Q: What stands out at this site on the bacterial BolA-like protein?

A: A tyrosine on a helix, the site's only benzene-type ring, with loops and strands nearby. All structures and binding effects here are calculated estimates that experiments would have to confirm.

Q: The target sequence is: MSAEAIAKQIHDSVLDKIPDAKVEVEIGSPGHYSIAVTSTVFEGKSLVAKQRLVYSAISHLMGGDDAPLHAVDRLLTNVPE

The starting antibody Fv is: VH: EVQLVESGGGLIQPGGSLRLSCAASGFSLDDLFMSWVRQAPGKGLEWVSVIAEGEYTEYADSVKGRFTISRDNSKNTLYLQMSSLRAEDTAVYYCARHINMSLGYWGQGTMVTVSS VL: DIQMTQSPFTLSASVGDRVTITCRASQSVDNFFNWYQQKPGKAPKLLIYAAPFLQSGVPSRFSGSESGTDFTLTISSLQPEDFATYYCQQDFDYPLTFGQGTKVEIK

Predicted complex (target, then binder):
């Protein structure tokens, strides 16, 4: 599976959990991605709660020997301006 | 390749101040989650502080008000400014980079000894 | 704060033994739970993250499992290089907290 296809899976998985989100996925080294998510769902949440919400959306892509997502190098969780 | 190198440790008297540095290479510190973790001789690991996106910071209660975490993105360096040091602050201090929320990359540590 | 209660503090085992280390969180941490290995004079090394996920490059003899607030690290067949101290850690909420450690000694 290509890095672009995996980036799309990440993007779509976050949108499934957070339907109104603006999601940007950056491809890094093999298996490494960076994610920026902007949504009003983050308003009033602690930093760890925002992190947990995003990781819960993508955890099915992680783990196992052949998992497409090995690492999220950078995760940004923004509230819209 | 990812590397973290701590420096600035040493012997200091109680009440003194010390600044630790963590030089990062192979990646940019900007907006990353970075932590300091310490280990007293013969003891377990204790999380000290984190800096995250938007320069958000958190501290363990034991160091809150005495320690300040910061970074200088132009030097790609993380800092821990320690003041009002106590004997119980004696430890090896590790700099760590978060990956998948966990502490995925660690430096080799720098020793701080607080003693008369 | 979330307390992590690890047991045993020390265990001795022979090469080839199945080794089990347990850790109990004082509240639910979901799957935001990690295991680290530390050899004498070295920095900790991440073994397992997000409860059961094996970190890249970690041998498959290591595994993690969970039941409620109880978490288990298993080494299916102990090797000489596995003599080390093991720490559990939660990243569910700040402050991040570690268990007190389990020293595994090879006979």
């Amino acid at each position: 599976m290509s890095a672009e296809a995996i980036a799309k899976q990440i993007h779509d998985s976050v949108l499934d959990k957070i339907p109104d989100a603006k999601v940007e996925v950056e491809i890094g080294s093999p298996g490494h991605y960076s994610i920026a998510v902007t949504s009003t769902v983050f308003e009033g949440k602690s930093l760890v709660a925002k992190q947990r919400l995003v990781y819960s959306a993508i955890s099915h892509l992680m783990g196992g020997d052949d998992a497409p997502l090995h690492a999220v190098d950078r995760l940004l969780t923004n509230v819209p301006e | 390749e990812v590397q973290l190198v701590e420096s600035g440790g040493g012997l200091i008297q109680p009440g003194g101040s010390l600044r630790l540095s963590c030089a990062a290479s192979g990646f940019s510190l900007d907006d990353l989650f970075m932590s300091w973790v310490r280990q007293a001789p013969g003891k377990g690991l204790e999380w000290v502080s984190v800096i995250a996106e938007g320069e958000y910071t958190e501290y363990a209660d034991s160091v809150k008000g005495r320690f300040t975490i910061s970074r200088d993105n132009s030097k790609n360096t993380l800092y821990l400014q320690m003041s009002s040091l106590r004997a119980e602050d004696t430890a090896v201090y590790y700099c760590a980079r978060h990956i998948n929320m966990s502490l995925g990359y660690w430096g080799q540590g720098t020793m701080v000894t607080v003693s008369s | 704060d979330i307390q992590m209660t690890q047991s045993p503090f020390t265990l001795s085992a022979s090469v080839g033994d199945r080794v089990t280390i347990t850790c109990r969180a004082s509240q639910s941490v979901d799957n935001f739970f990690n295991w680290y290995q530390q050899k004498p004079g070295k920095a900790p090394k991440l073994l397992i993250y997000a409860a059961p996920f094996l970190q890249s490059g970690v041998p498959s003899r290591f595994s993690g499992s969970e039941s409620g607030t109880d978490f288990t690290l298993t080494i299916s067949s102990l090797q000489p290089e596995d003599f080390a101290t093991y720490y559990c850690q939660q990243d569910f909420d700040y402050p991040l907290t570690f268990g007190q450690g389990t020293k595994v000694e090879i006979k």

How are residues named?

A: Numbering runs sequentially along each chain. Antibody residues carry VH or VL, and all others are the target's. Each variant is compared with the working design, the best so far.

Q: What does VL F53S do? This CDR-L2 phenylalanine rests against loop residues M62 and G63.

A: It is predicted to be neutral and is not kept. Serine only grazes both. VL L54 gains a backbone hydrogen bond to G64 while VH E53 loses its bonds to T77, so gains and losses may cancel.

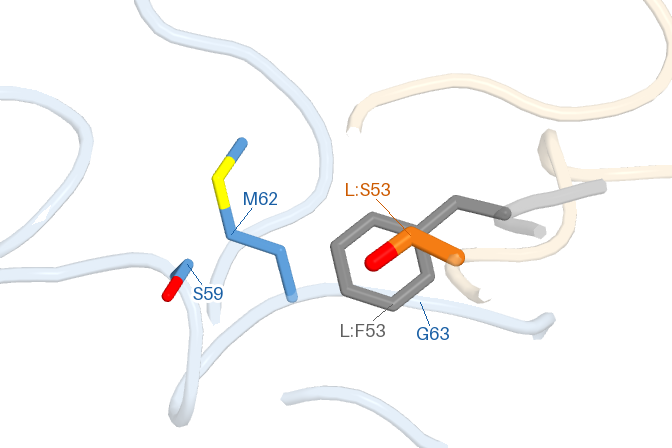
VL F53S near target M62 and G63, with the old side chain gray, the new one orange and the target blue. Here and below, any dashes link polar atoms that lie close in one sampled model; the discussion ignores those that don't recur across predictions.

Q: And VL Y94D, where a CDR-L3 tyrosine lies against helical V48?

A: The variant is predicted to bind worse. Aspartate still meets V48 and hydrogen-bonds to S46, but VH R97 loses its salt bridge to D73. A small charged group is probably a poorer neighbor for valine than a ring.

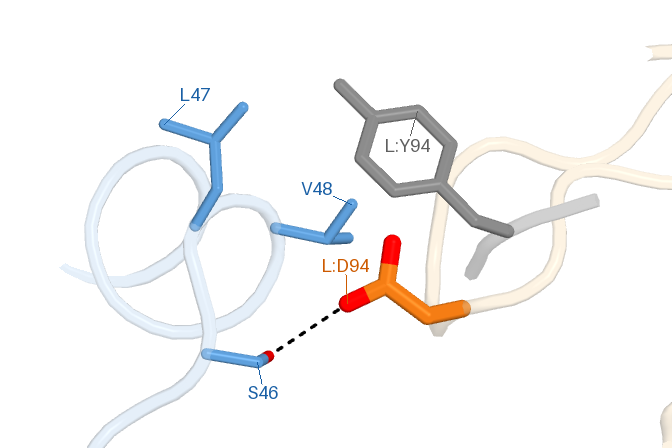
VL Y94D with target S46, L47 and V48.

Q: VH D31 in CDR-H1 touches strand residue L76. What about D31E?

A: No change in binding is predicted, so aspartate stays. The longer glutamate reaches R74 as well, but forms no salt bridge with it.

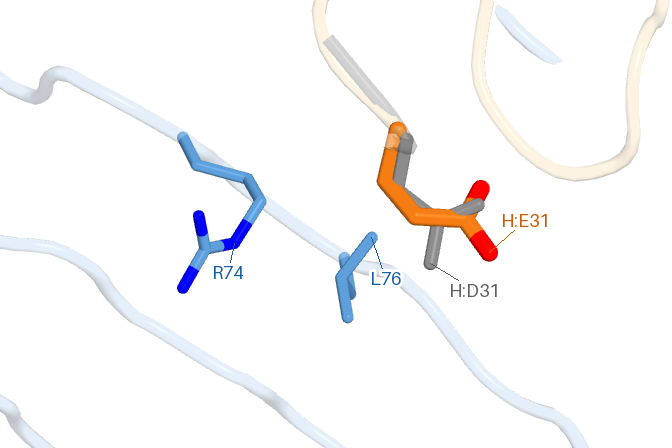
VH D31E with target R74 and L76.

Q: VH N100 in CDR-H3 contacts M62 and A71 and hydrogen-bonds to the backbone of H70 and V72. How does N100V fare?

A: It is predicted to be strongly deleterious. Valine sits against Y55 and V72, with a backbone-to-backbone bond to V72, but has no amide to offer the loop. Losing those side-chain hydrogen bonds is the likely cost.

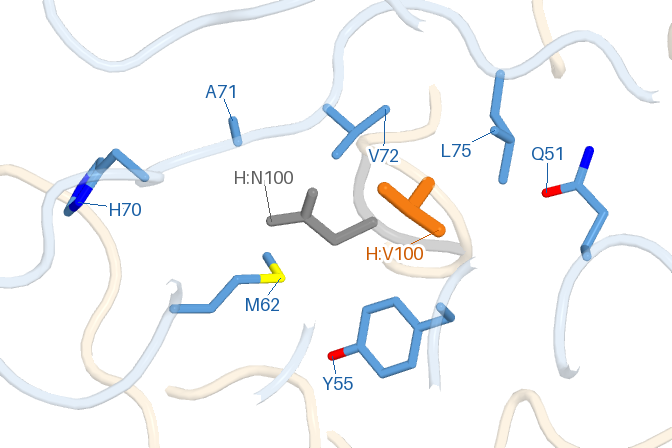
VH N100V with target Y55, M62, H70, A71 and V72.

Q: What about VL F92M? The CDR-L3 phenylalanine lies against helical R52, and its backbone hydrogen-bonds to it.

A: Predicted binding is far worse. Methionine keeps both interactions, so the contacts alone do not explain this. A flat ring may suit arginine better than a flexible chain does.

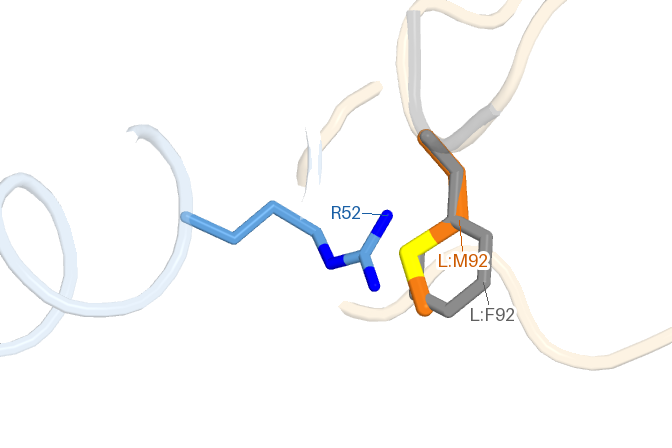
VL F92M with target R52.

Q: What if VL F53, against M62 and G63, is changed by F53L?

A: This is predicted to be beneficial and becomes the working design. Leucine holds both contacts, and VH R97 adds a hydrogen bond to the D73 backbone. Leucine may fit this loop better than a rigid ring while retaining the nonpolar contact that serine gives up.

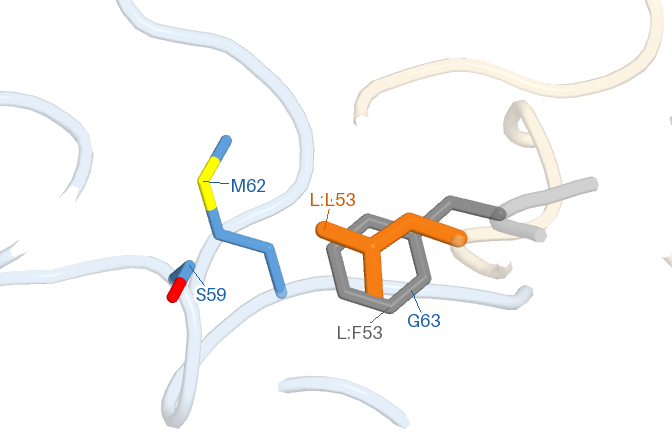
VL F53L with target S59, M62 and G63.

Q: How about VH L32D/Y56K with VL Y49R? The old residues contact R74, L47 and M62, respectively.

A: The variant is predicted to bind far worse. VH D32 and VL R49 hardly reach their partners, VH K56 still meets L47 but brings its charge near K50, and VH R97 lets go of D73. Lost packing and repulsion are plausible causes, though no substitution can be singled out.

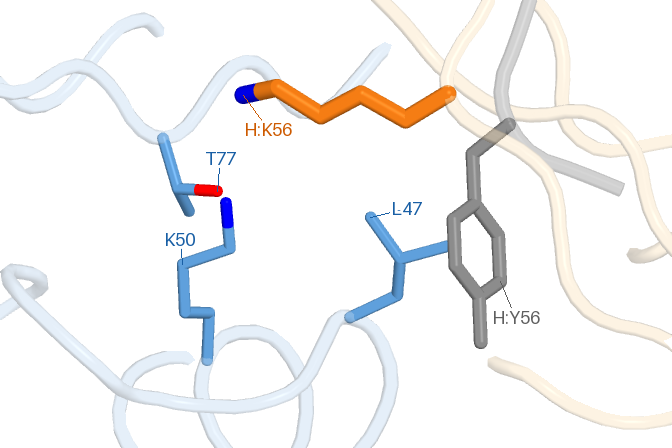
VH Y56K with target L47, K50 and T77.

Q: And VH S28P/E53N with VL F92Y? VH S28 grazes R74, VH E53 contacts L47 and L76 and hydrogen-bonds to T77, and VL F92 lies against R52.

A: Together they are predicted to be neutral and are set aside. Proline still only grazes R74, and tyrosine preserves the R52 interactions. Asparagine keeps L76 and bonds to the L75 backbone, perhaps offsetting the loss of L47 and T77.

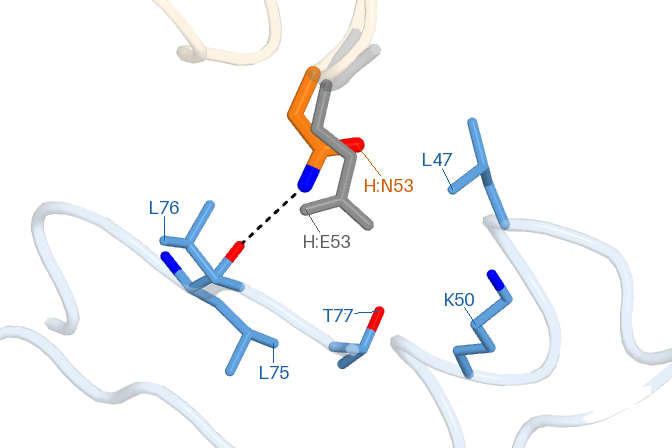
VH E53N with target L47, L75, L76 and T77.

Q: VL Y49 is a framework residue lying against M62. What does Y49D do?

A: A large drop in binding is predicted. Aspartate makes no lasting target contact, and CDR-H3 loses its contact with A71 and its hydrogen bonds to the H70 and D73 backbones. The tyrosine probably both covers the methionine and supports CDR-H3.

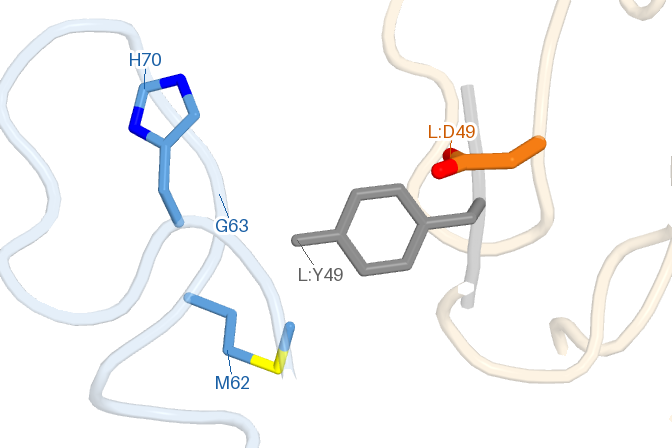
VL Y49D with target M62, G63 and H70.

Q: What about VL N31R/F32W/S56T? In CDR-L1, VL N31 has no stable contact and VL F32 meets R52, while VL S56 in CDR-L2 hydrogen-bonds to H70.

A: The variant is predicted to bind better and takes over as the working design. Arginine hydrogen-bonds to S59, tryptophan spans target R52, Y55 and S56, and threonine rests against H70 instead of bonding to it. Wider coverage of the helix may be the reason, but the three share the credit.

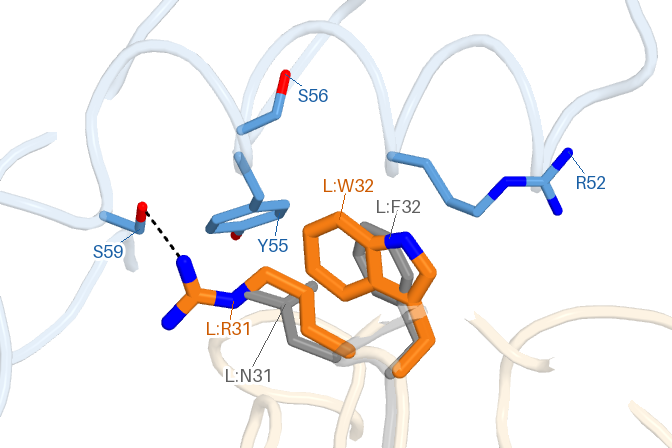
VL F32W and N31R with target R52, Y55, S56 and S59.

Q: How does VL F92Y fare alone, replacing the phenylalanine against R52?

A: It is predicted to be neutral, so phenylalanine stays. Tyrosine keeps the packing and the backbone hydrogen bond. Given the methionine result, the aromatic ring seems to be what matters.

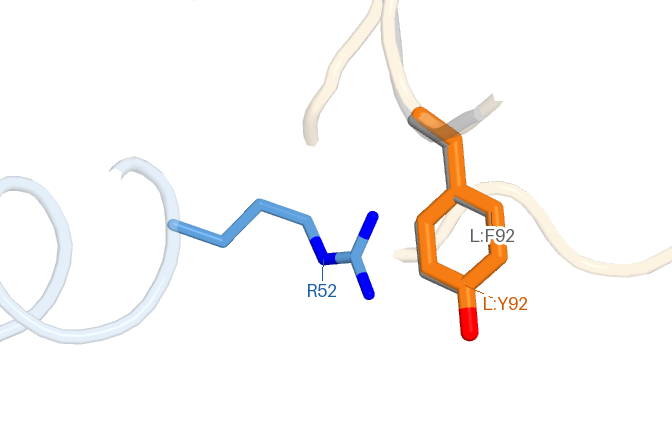
VL F92Y with target R52.

Q: And VH F33W with VL D91V/F92Y? VH F33 in CDR-H1 contacts L47 and Q51, VL D91 has no stable contact, and VL F92 meets R52.

A: Predicted binding is about the same, and none is kept. Tryptophan extends to V48, valine merely brushes that residue, and tyrosine behaves as before. There seems to be room for the larger ring, without evident reward.

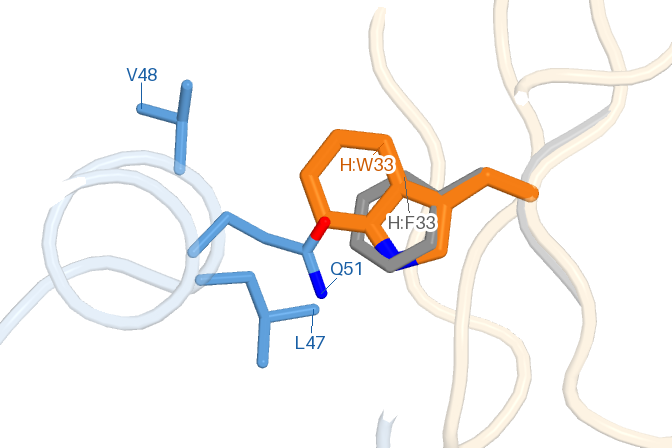
VH F33W with target L47, V48 and Q51.

Q: What of VH D31E/F33W with VL Y94D? VH D31 now only skims R74 and L76, VH F33 contacts L47 and Q51, and VL Y94 contacts V48.

A: The combination is predicted to be deleterious. Glutamate stays at the margin and tryptophan again adds V48, but aspartate scarcely reaches V48. VL Y94D is the likeliest cause, since it is also unfavorable alone.

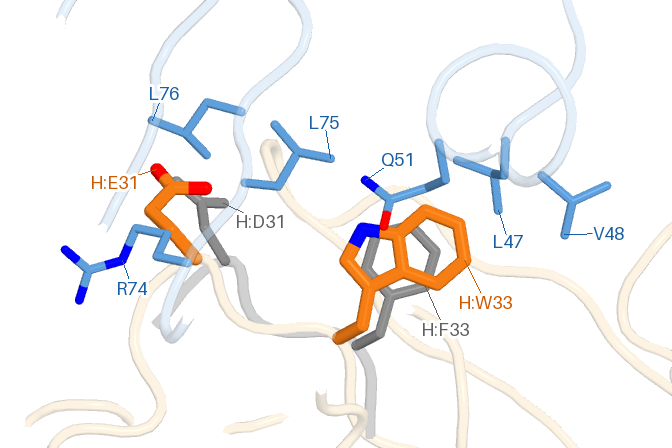
VH F33W and D31E with target L47, V48, Q51, R74 and L76.

Q: VH I99 in CDR-H3 lightly touches A71, V72 and D73. What does I99V do?

A: The substitution is predicted to be neutral and is not adopted. Valine settles against A71, so either branched nonpolar side chain appears adequate.

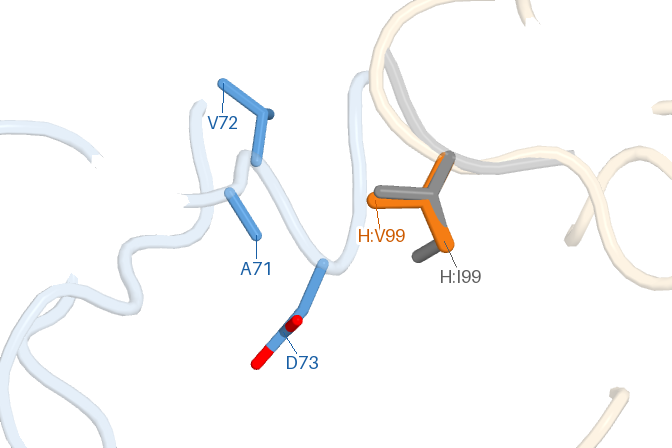
VH I99V with target A71, V72 and D73.

Q: How about VH R97K/N100L with VL L53T? VH R97 has a salt bridge and hydrogen bond to D73, VH N100 contacts Y55 and M62 and bonds to H70 and V72, and VL L53 covers M62 and G63.

A: This variant is predicted to bind much worse. Lysine trades D73 for a bond to the V72 backbone, leucine keeps the packing without the hydrogen bonds, and threonine hardly meets the loop. The lost polar interactions probably matter, as with VH N100V, though the effects cannot be separated.

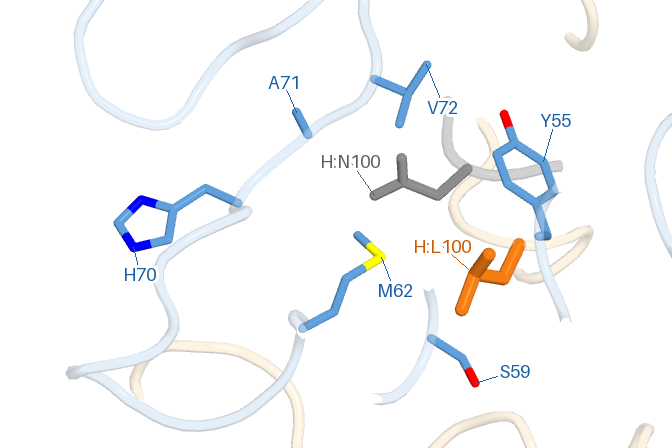
VH N100L with target Y55, M62, H70 and V72.

Q: And VH Y105F with VL R31Y/T56S? VH Y105 grazes target H32, VL R31 hydrogen-bonds to S59, and VL T56 rests against H70.

A: Weaker binding is predicted. Phenylalanine has no lasting contact, tyrosine only brushes target S56 and S59, and serine regains its hydrogen bond to H70. Losing the arginine's bond may contribute, but no variant isolates it.

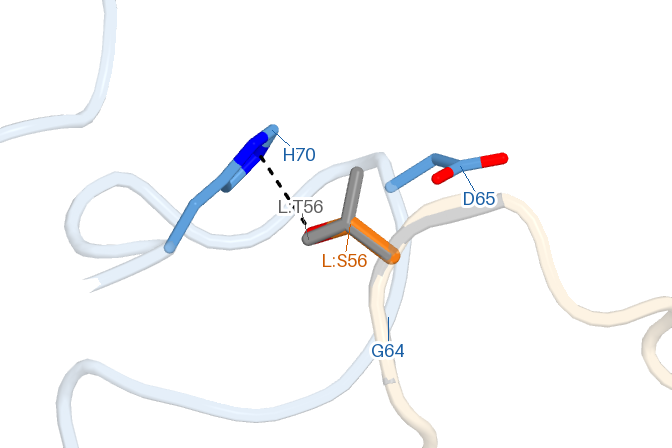
VL T56S with target G64, D65 and H70.

Q: VL L54 in CDR-L2 lies against G64, and their backbones share a hydrogen bond. What about L54F?

A: It is predicted to be deleterious. The backbone bond survives but the packing does not, suggesting that the ring fits poorly beside this loop.

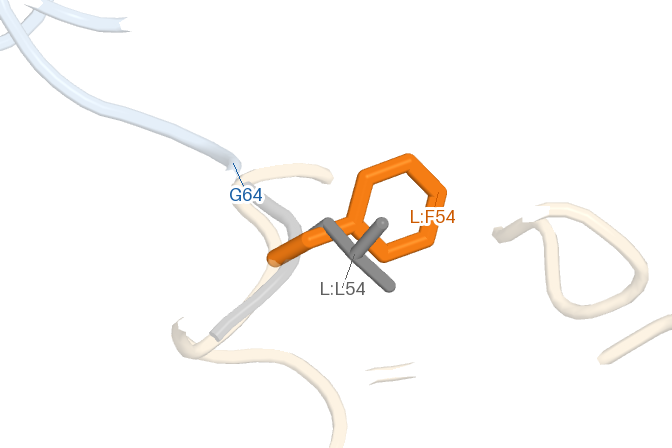
VL L54F with target G64.

Q: Which design is best overall?

A: The one with VL N31R/F32W/F53L/S56T and an unchanged VH. It is predicted to bind far better than the start, with a confidently modelled interface.

Its sequence is: VH: EVQLVESGGGLIQPGGSLRLSCAASGFSLDDLFMSWVRQAPGKGLEWVSVIAEGEYTEYADSVKGRFTISRDNSKNTLYLQMSSLRAEDTAVYYCARHINMSLGYWGQGTMVTVSS VL: DIQMTQSPFTLSASVGDRVTITCRASQSVDRWFNWYQQKPGKAPKLLIYAAPLLQTGVPSRFSGSESGTDFTLTISSLQPEDFATYYCQQDFDYPLTFGQGTKVEIK

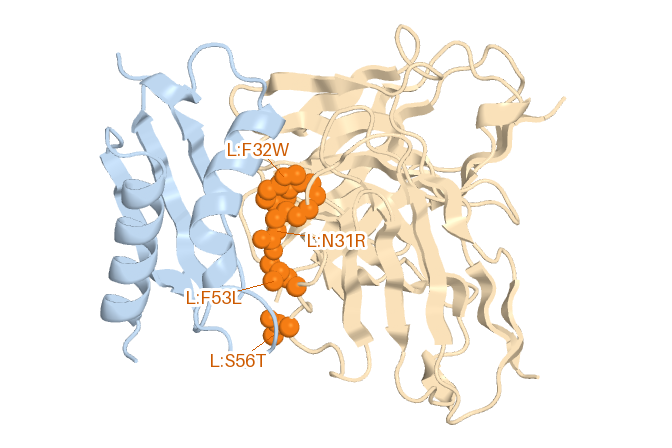
The final complex, with the target pale blue, the binder pale orange and side chains that differ from the start as orange spheres.

Q: What does this target want from a binder?

A: Along the helix, the predictions favor aromatic rings: phenylalanine or tyrosine at VL 92 against R52, and tyrosine at VL 94 against V48. Tryptophan at VL 32 and arginine at VL 31 are favored as part of a set with threonine at VL 56. Around M62, G63 and G64, they favor tyrosine at VL 49 and leucines at VL 53 and 54.

The loop from H70 to D73 appears to need polar partners: asparagine at VH 100 for its backbone and, less certainly, arginine at VH 97 for the aspartate. VH 31 and 99 tolerate conservative substitutions.

The predictions argue against charges in place of packing residues, a nonpolar side chain at VH 100, methionine at VL 92 and phenylalanine at VL 54.